The surface this nanobody covers on NrdH-redoxin from Desulfosporosinus is a mix of helix and loop, with hydrophobic side chains, exposed backbone and several positive charges.

The target sequence: MKHEVIMYTLPLCPYCARAKRFLSSKGILFTEKNILFPGHFKEMRKVTDQIGVPITVVGERILTRFSSAEYEEVFQSK

The starting nanobody: QVQLVETGGGLVQAGGSLRLSCAASGNLSSFILLGWYRQAPGKQRELVAAISLGLITDYADSVQGRFTISRDNAKNAVYLQMNSLTPEDTAVYFCNAVRVAPGGLGNLEEYWGQGTQVTVSS

Predicted starting complex, target first:
């Protein structure tokens, strides 16, 4: 079943740019939450103890940084 | 390593004001988020106020309109002005700072101060 995709990001973050490009190239819709808005950072801290961006939340999966292998595994159409 | 040191806590009567200061050993202009958290006895630590590098602020509902967070990069400090204090504001207040880690790939570093006690008597 498809899940809402939320990505917590910063401007000028290389891994964030790569993660966004990956999702866009696959036609996957996502909500971007820039953590320069402190409310978005507060949300991110509630869902993970990880300290870094991007954080991509899809269902119960939480993806940190960017690994093309991990993203391919998670976002395969199955 | 960055160290954060809070000052300005103490005992104050209800209705009074305090100004908390947080001095950093590093350059505050490198921090993307700065904030004040508080923890009352038996409660979880909660965000009180935060300010981003872009000067976007967020406040807990319970302090909105009474507290003001600010940053002064020239003095390398962040402040919390607390007005109209009530006994419910009694807590240990912690300074928090977040920056992009050296290497710049999206990793963040988070720093906490030791805390300063604020006690508001009726």
């Amino acid at each position: 079943m498809k899940h809402e995709v939320i990505m917590y990001t910063l401007p000028l973050c290389p891994y964030c740019a790569r993660a966004k490009r990956f999702l866009s190239s696959k036609g996957i819709l996502f909500t971007e939450k820039n953590i320069l808005f402190p409310g978005h950072f507060k949300e991110m801290r509630k869902v993970t103890d990880q300290i870094g961006v991007p954080i991509t939340v899809v269902g119960e999966r939480i993806l940190t940084r960017f690994s093309s292998a991990e993203y391919e595994e998670v976002f395969q159409s199955k | 390593q960055v160290q954060l040191v809070e000052t300005g806590g103490g005992l104050v009567q209800a209705g009074g004001s305090l100004r908390l200061s947080c001095a950093a050993s590093g350059n505050l202009s490198s921090f993307i988020l700065l904030g004040w958290y508080r923890q009352a006895p038996g409660k979880q630590r909660e965000l009180v106020a935060a300010i981003s590098l872009g000067l976007i602020t967020d406040y807990a509902d319970s302090v909105q309109g009474r507290f003001t967070i600010s940053r002064d990069n020239a003095k390398n400090a962040v402040y919390l002005q607390m007005n109209s204090l009530t006994p419910e504001d009694t807590a240990v207040y912690f300074c928090n700072a977040v920056r992009v880690a050296p290497g710049g790939l999206g990793n963040l570093e988070e720093y906490w101060g030791q805390g300063t006690q604020v006690t508001v008597s009726s």

Numbering is sequential along each chain, rather than following an antibody scheme. All structures and binding effects here are computed, not measured. Each variant is built on, and compared with, the best design so far, called the reference. Replacements are always in the binder.

Q: In CDR3, L105 rests against the target's P14 and Y15, and G106 makes a backbone hydrogen bond with its V53. What is the predicted verdict on L105I+G106R?

A: Unfavourable; predicted binding goes down. The model cannot place this variant reliably, so its contacts are unknown. Arginine may sit poorly near the target's positive R65, but either replacement could be responsible.

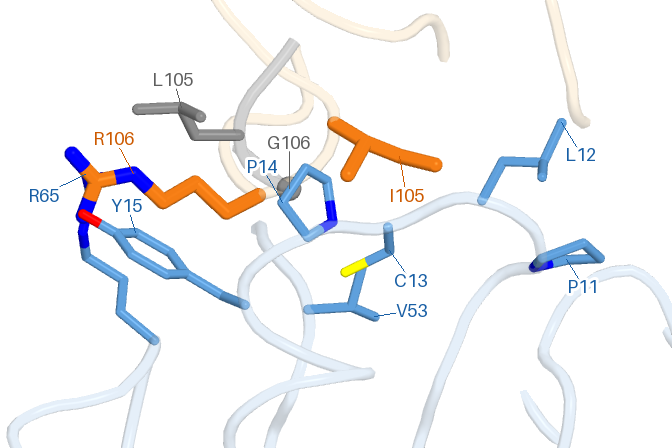
L105I+G106R laid onto the reference pose near the target's P14, Y15, V53 and R65, with old side chains gray, new ones orange and target residues blue. Only one of the repeated predictions is pictured each time, with dashes for its possible hydrogen bonds; a bond that most other predictions lack is treated as absent in the text.

Q: S52 in CDR2 hydrogen-bonds to the backbone of the target's L36, while G106 pairs with its V53. Is predicted binding diminished in S52L+G106S?

A: Yes, greatly, and no dependable binding geometry emerges. Leucine may crowd the serine's place, and even a small side chain at 106 could restrict a backbone shape that glycine allows.

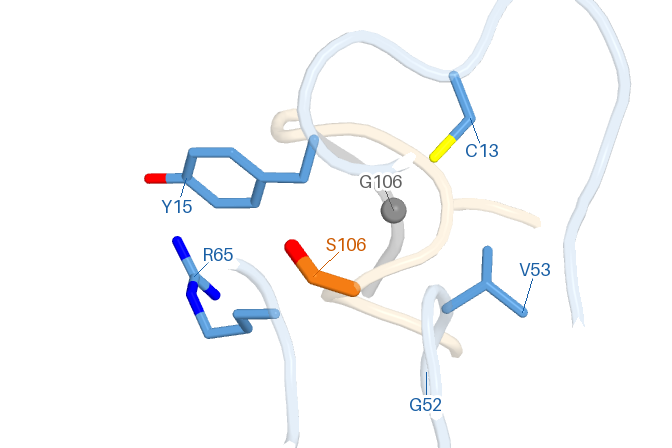
G106S overlaid on the reference pose near the target's Y15, G52 and V53.

Q: In CDR2, A50 lies against the target's P38, and S52 bonds to its L36 backbone. Does the model suggest A50N+S52A favours binding or disfavours it?

A: Neither, it seems. N50 only grazes the target's F41, and A52 trades the hydrogen bond for nonpolar contact with L36. The binder's L53 also meets L36 and its D58 bonds to the target's G39 backbone, while its L33 loses P38. Gains and losses may cancel, and the serine's bond looks dispensable.

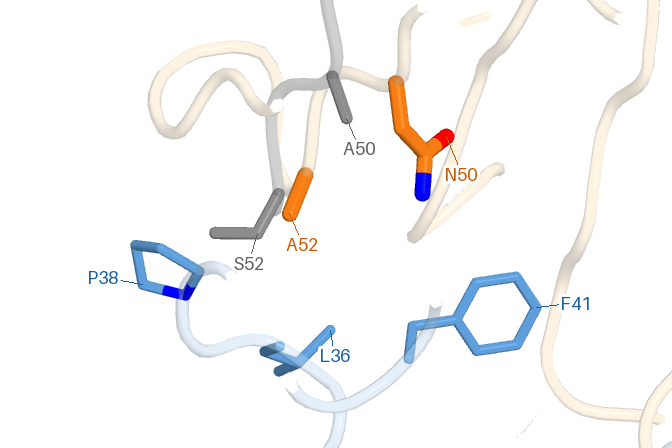
S52A and A50N beside the target's L36, P38 and F41.

Q: D58 in CDR2 touches the target's P38, and N107 in CDR3 hydrogen-bonds to its R65. Should D58E+N107T be considered a downgrade in predicted binding?

A: No, essentially a lateral move. The longer E58 reaches the target's G39 as well as P38, while T107 gives up R65 and merely brushes I51 and G52. The added contact may offset the lost bond.

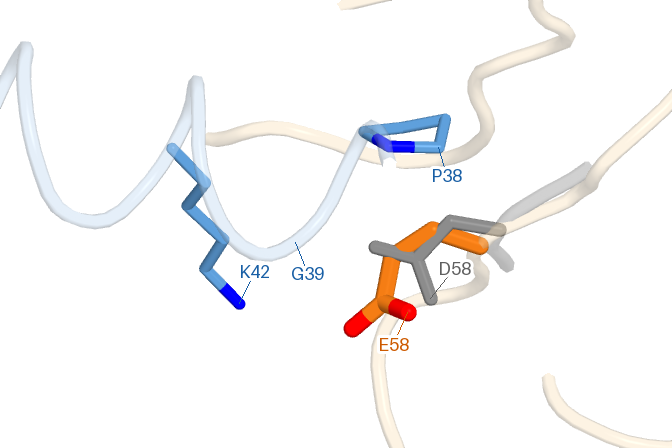
D58E with the target's P38, G39 and K42.

Q: I32 in CDR1 nestles against the target's L10 and L36, and V98 in CDR3 against its F41. With I32M+V98D, would predicted binding suffer?

A: Yes, badly, and the variant's placement is uncertain. Burying aspartate beside an aromatic ring would cost it favourable contact with water, a plausible penalty. The more flexible methionine may contribute too.

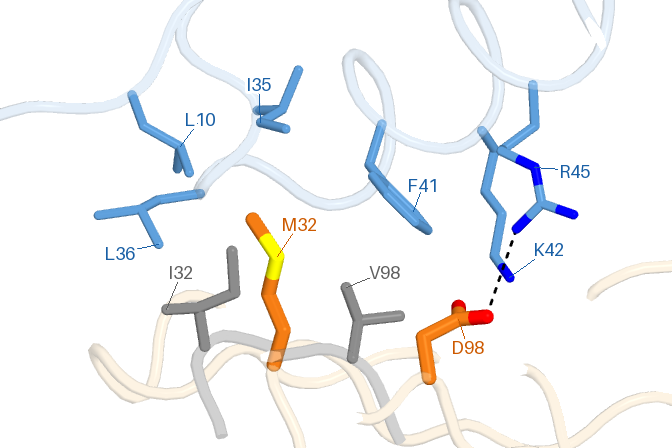
I32M and V98D near the target's L10, L36 and F41.

Q: L105 contacts the target's P14 and Y15. L108, also in CDR3, lies against its I51 and G52 and makes a backbone hydrogen bond with I51. How does the model judge L105F+L108V?

A: Unfavourably; predicted binding falls, with no trustworthy pose to inspect. Valine is shorter than leucine and branches closer to the backbone, which could spoil the fit at 108, though the bulky phenylalanine is also a suspect.

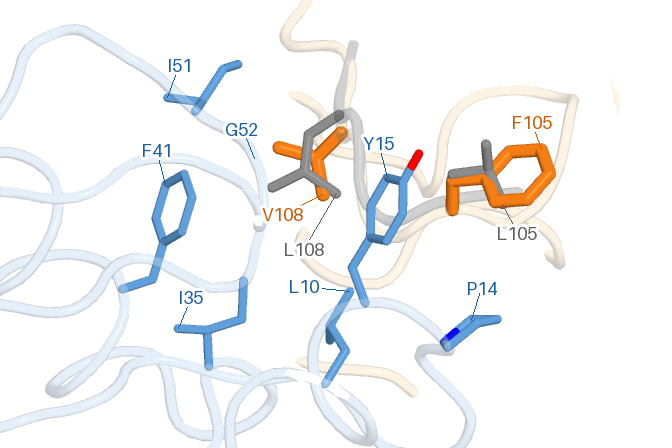
L108V and L105F near the target's P14, Y15, I51 and G52.

Q: S52 bonds to the target's L36 backbone, and L105 leans on its P14 and Y15. Does S52M+L105M diminish predicted binding?

A: Yes, sharply, and the model settles on no clear arrangement. With alanine tolerated at 52, and both leucine and methionine appearing in large losses, space there may be tight. Neither larger residue is tested alone, however.

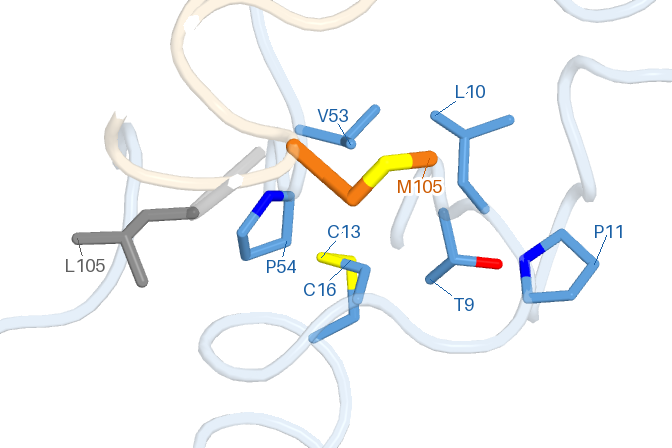
L105M superimposed on the reference pose near the target's L10, C13, C16 and V53.

Q: A50 touches the target's P38, T57 in CDR2 has no lasting target contact, and N107 hydrogen-bonds to the target's R65. Is A50T+T57E+N107D expected to favour binding or disfavour it?

A: It favours predicted binding, and all three replacements enter the reference. T50 keeps P38, E57 stays uninvolved, and D107 forms a salt bridge with R65. The binder's L105 gains a backbone hydrogen bond with the target's Y15, while its V98 loses F41. Pairing opposite charges is an appealing explanation, but the credit belongs to the set.

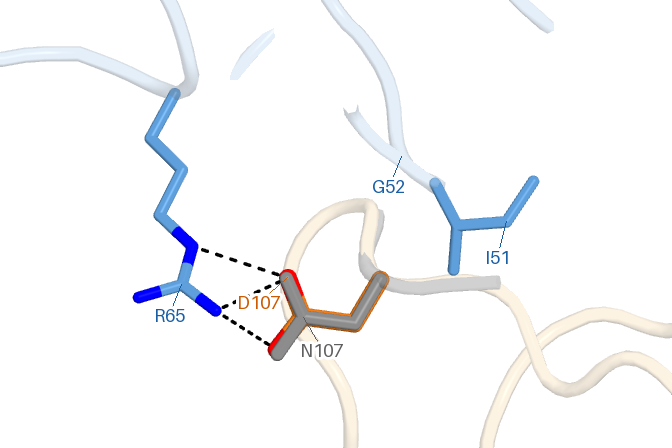
N107D beside the target's I51, G52 and R65.

Q: L53 in CDR2 has no steady partner, while L105 now both rests on the target's P14 and Y15 and bonds to the Y15 backbone. Is L53I+L105G a predicted downgrade?

A: No, an upgrade, and both replacements are carried forward. I53 lightly touches the target's L36. G105 loses the side-chain packing but keeps the hydrogen bond. Perhaps the backbone matters most here, and glycine lets the loop settle with less strain, although I53 may help too.

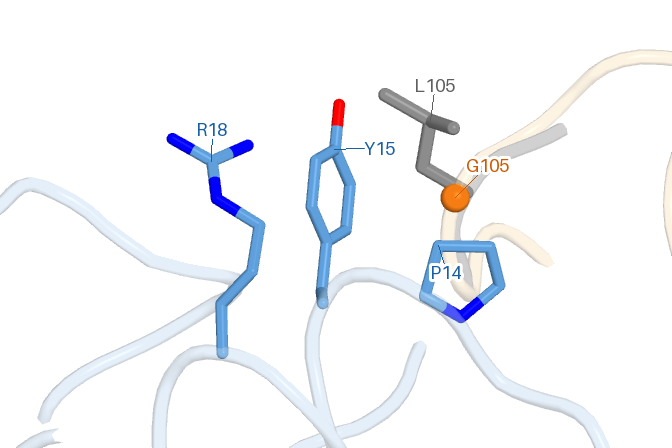
L105G near the target's P14, Y15 and R18.

Q: G105 and G106 make backbone hydrogen bonds with the target's Y15 and V53, respectively. Would G105N+G106F hurt predicted binding?

A: Yes, it would suffer. N105 lies against Y15, and F106 spreads over the target's L10, L12, C13 and P14. However, both glycines' hydrogen bonds disappear, as does the one from the binder's L108 to the target's I51. The added packing apparently cannot repay the lost backbone pairing.

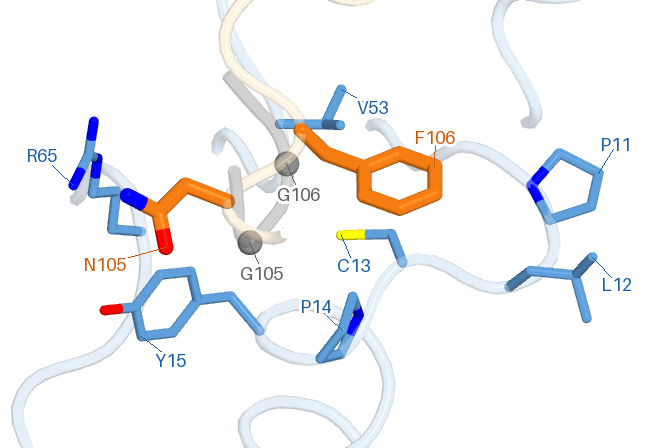
G106F and G105N near the target's L12, C13, P14, Y15 and V53.

Q: E57 now skims the target's P38, V100 in CDR3 skims its L10, and D107 forms the salt bridge with its R65. What verdict does the model give E57T+V100L+D107P?

A: Strongly unfavourable; predicted binding drops, and no reliable pose is found. Proline removes the charge and constrains the backbone between two hydrogen-bonding residues. That makes it the likeliest cause, though the other replacements cannot be cleared.

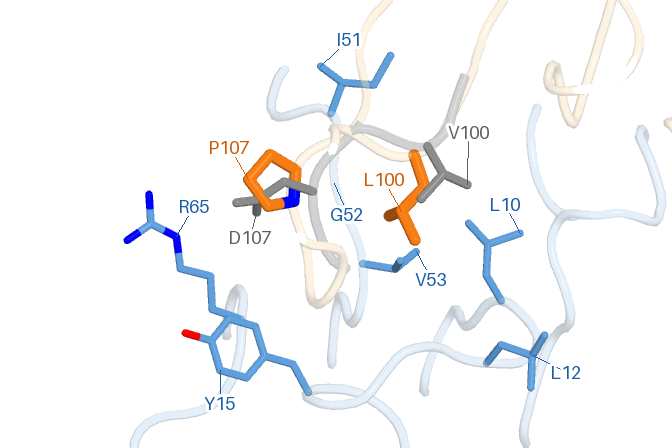
D107P and V100L near the target's L10, I51, V53 and R65.

Q: L34 in CDR1 makes no sustained target contact, and V100 only just reaches the target's L10. Is predicted binding diminished in L34V+V100P?

A: No, it is enhanced, and this variant becomes the reference. Neither new residue steadily touches the target, though the binder's V98 gains contact with the target's I51. The contacts explain little here. Proline might steady CDR3 in a useful shape, or V34 might adjust the binder's internal packing.

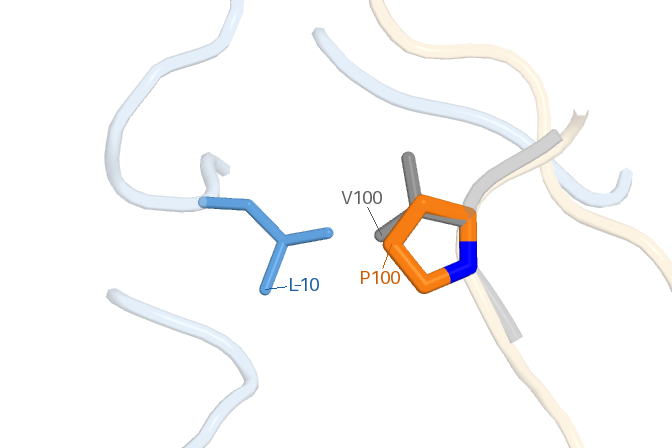
V100P with the target's L10.

Q: G105 bonds to the target's Y15 backbone, and L108 both bonds to its I51 and lies against I51 and G52. Does G105F+L108I favour predicted binding or disfavour it?

A: It disfavours it heavily, leaving the pose unresolved. Isoleucine, like valine, branches next to the backbone and may fit poorly at 108. Both of those variants also carry F105, though, so the effects cannot be separated.

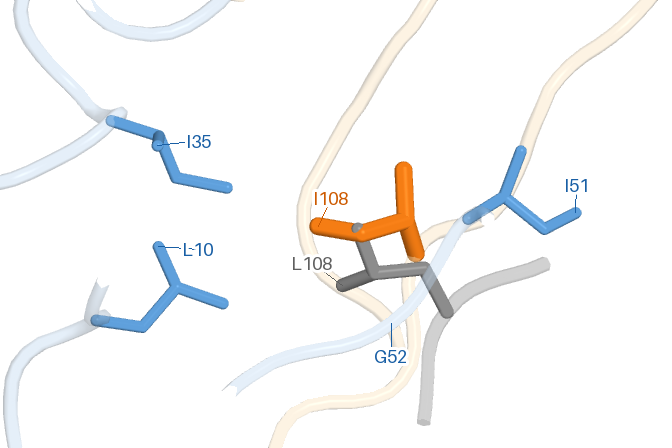
L108I near the target's L10, I35, I51 and G52.

Q: I32 contacts the target's L10 and L36, and L108 holds its I51 and G52. D58 now lies along the target's P38, G39 and K42, with a salt bridge to K42. Should we expect I32G+D58Q+L108W to be a downgrade?

A: Yes, a large predicted one, with no convincing placement. Glycine removes a hydrophobic side chain, glutamine removes a charge, and tryptophan adds bulk beside a backbone hydrogen bond. Any of these could matter.

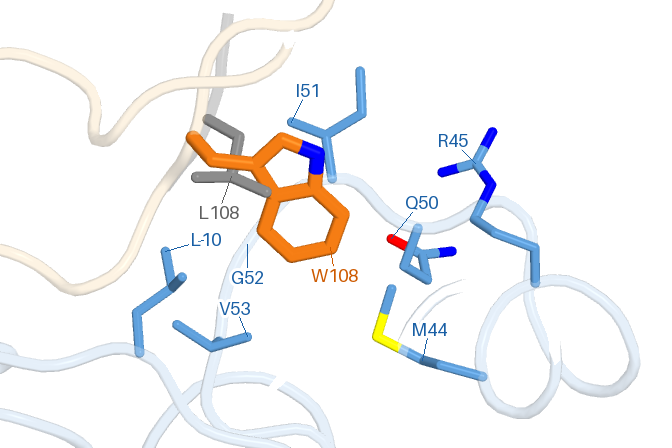
L108W near the target's L10, R45, I51 and G52.

Q: T50 touches the target's P38, D58 lies along P38 and G39 and pairs with its K42, and G106 bonds to its V53. With T50F+D58Y+G106V, would predicted binding suffer?

A: Yes, severely, despite added packing. F50 contacts the target's P38 and F41, the binder's V98 regains F41, and V106 meets Y15 while keeping the V53 bond. Y58 keeps its neighbours but offers K42 a hydrogen bond in place of the salt bridge. The binder's Y59 and G105 lose their backbone bonds to K42 and Y15. The bulkier residues may be displacing these polar interactions.

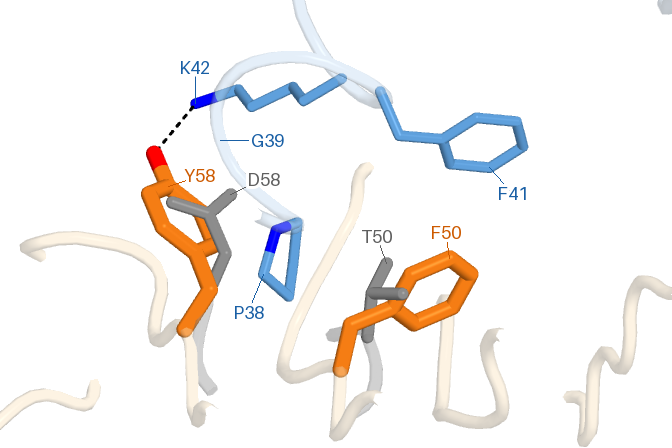
D58Y and T50F with the target's P38, G39, F41 and K42.

Q: G105 and G106 pair with the backbone of the target's Y15 and V53. What is the computed verdict on G105I+G106L?

A: Very unfavourable; predicted binding goes down, and the model cannot position the variant with confidence. Two bulky residues probably keep this loop from lying closely along the target.

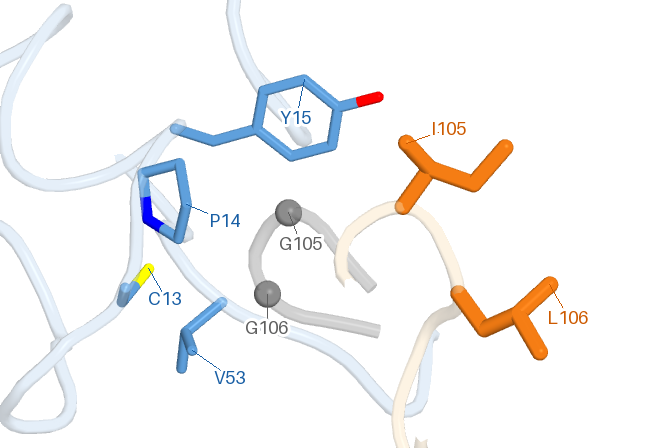
G106L and G105I laid onto the reference pose near the target's C13, P14, Y15 and V53.

The best design overall carries L34V+A50T+L53I+T57E+V100P+L105G+N107D. Its predicted binding is far better than that of the start, and its interface is modelled with moderate confidence.

The final sequence: QVQLVETGGGLVQAGGSLRLSCAASGNLSSFILVGWYRQAPGKQRELVATISIGLIEDYADSVQGRFTISRDNAKNAVYLQMNSLTPEDTAVYFCNAVRPAPGGGGDLEEYWGQGTQVTVSS

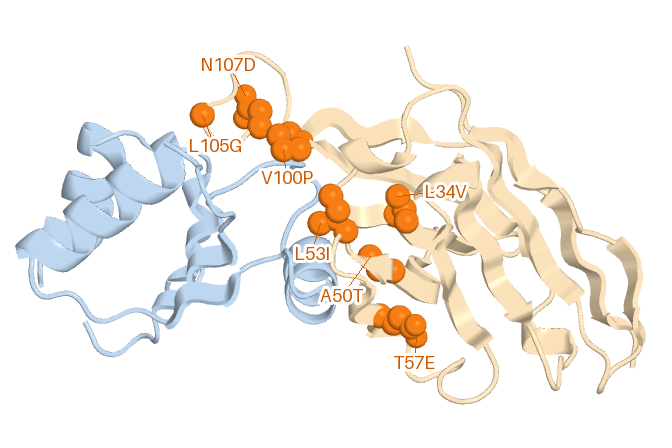
The final complex, with the target pale blue, the binder pale orange and side chains that differ from the start as orange spheres.

So what does this target want? The predictions favour a CDR3 that pairs closely with its backbone, with binder positions 105, 106 and 108 bonding to the target's Y15, V53 and I51. Glycine does best at 105 and 106, and leucine at 108. They also favour acidic residues opposite the target's positive charges: D58 with K42, D107 with R65, and E110 with R45, which also bonds to the binder's framework Y37.

Around these, the favoured design keeps moderate hydrophobic side chains. The binder's I32 meets the target's L10 and L36, L33 meets P38 and F41, I56 meets F37 and P38, L47 meets K42, and V98 meets I51. Small residues appear to suit binder positions 50 and 52, and proline may help at 100.

The predictions argue against replacing G106 or L108, adding bulk at 50, 52 or 105, or putting a negative charge at 98 or proline at 107. Since the replacements always come in groups, these are clues rather than isolated effects. Above all, they warn against gaining side-chain contact at the expense of backbone hydrogen bonds.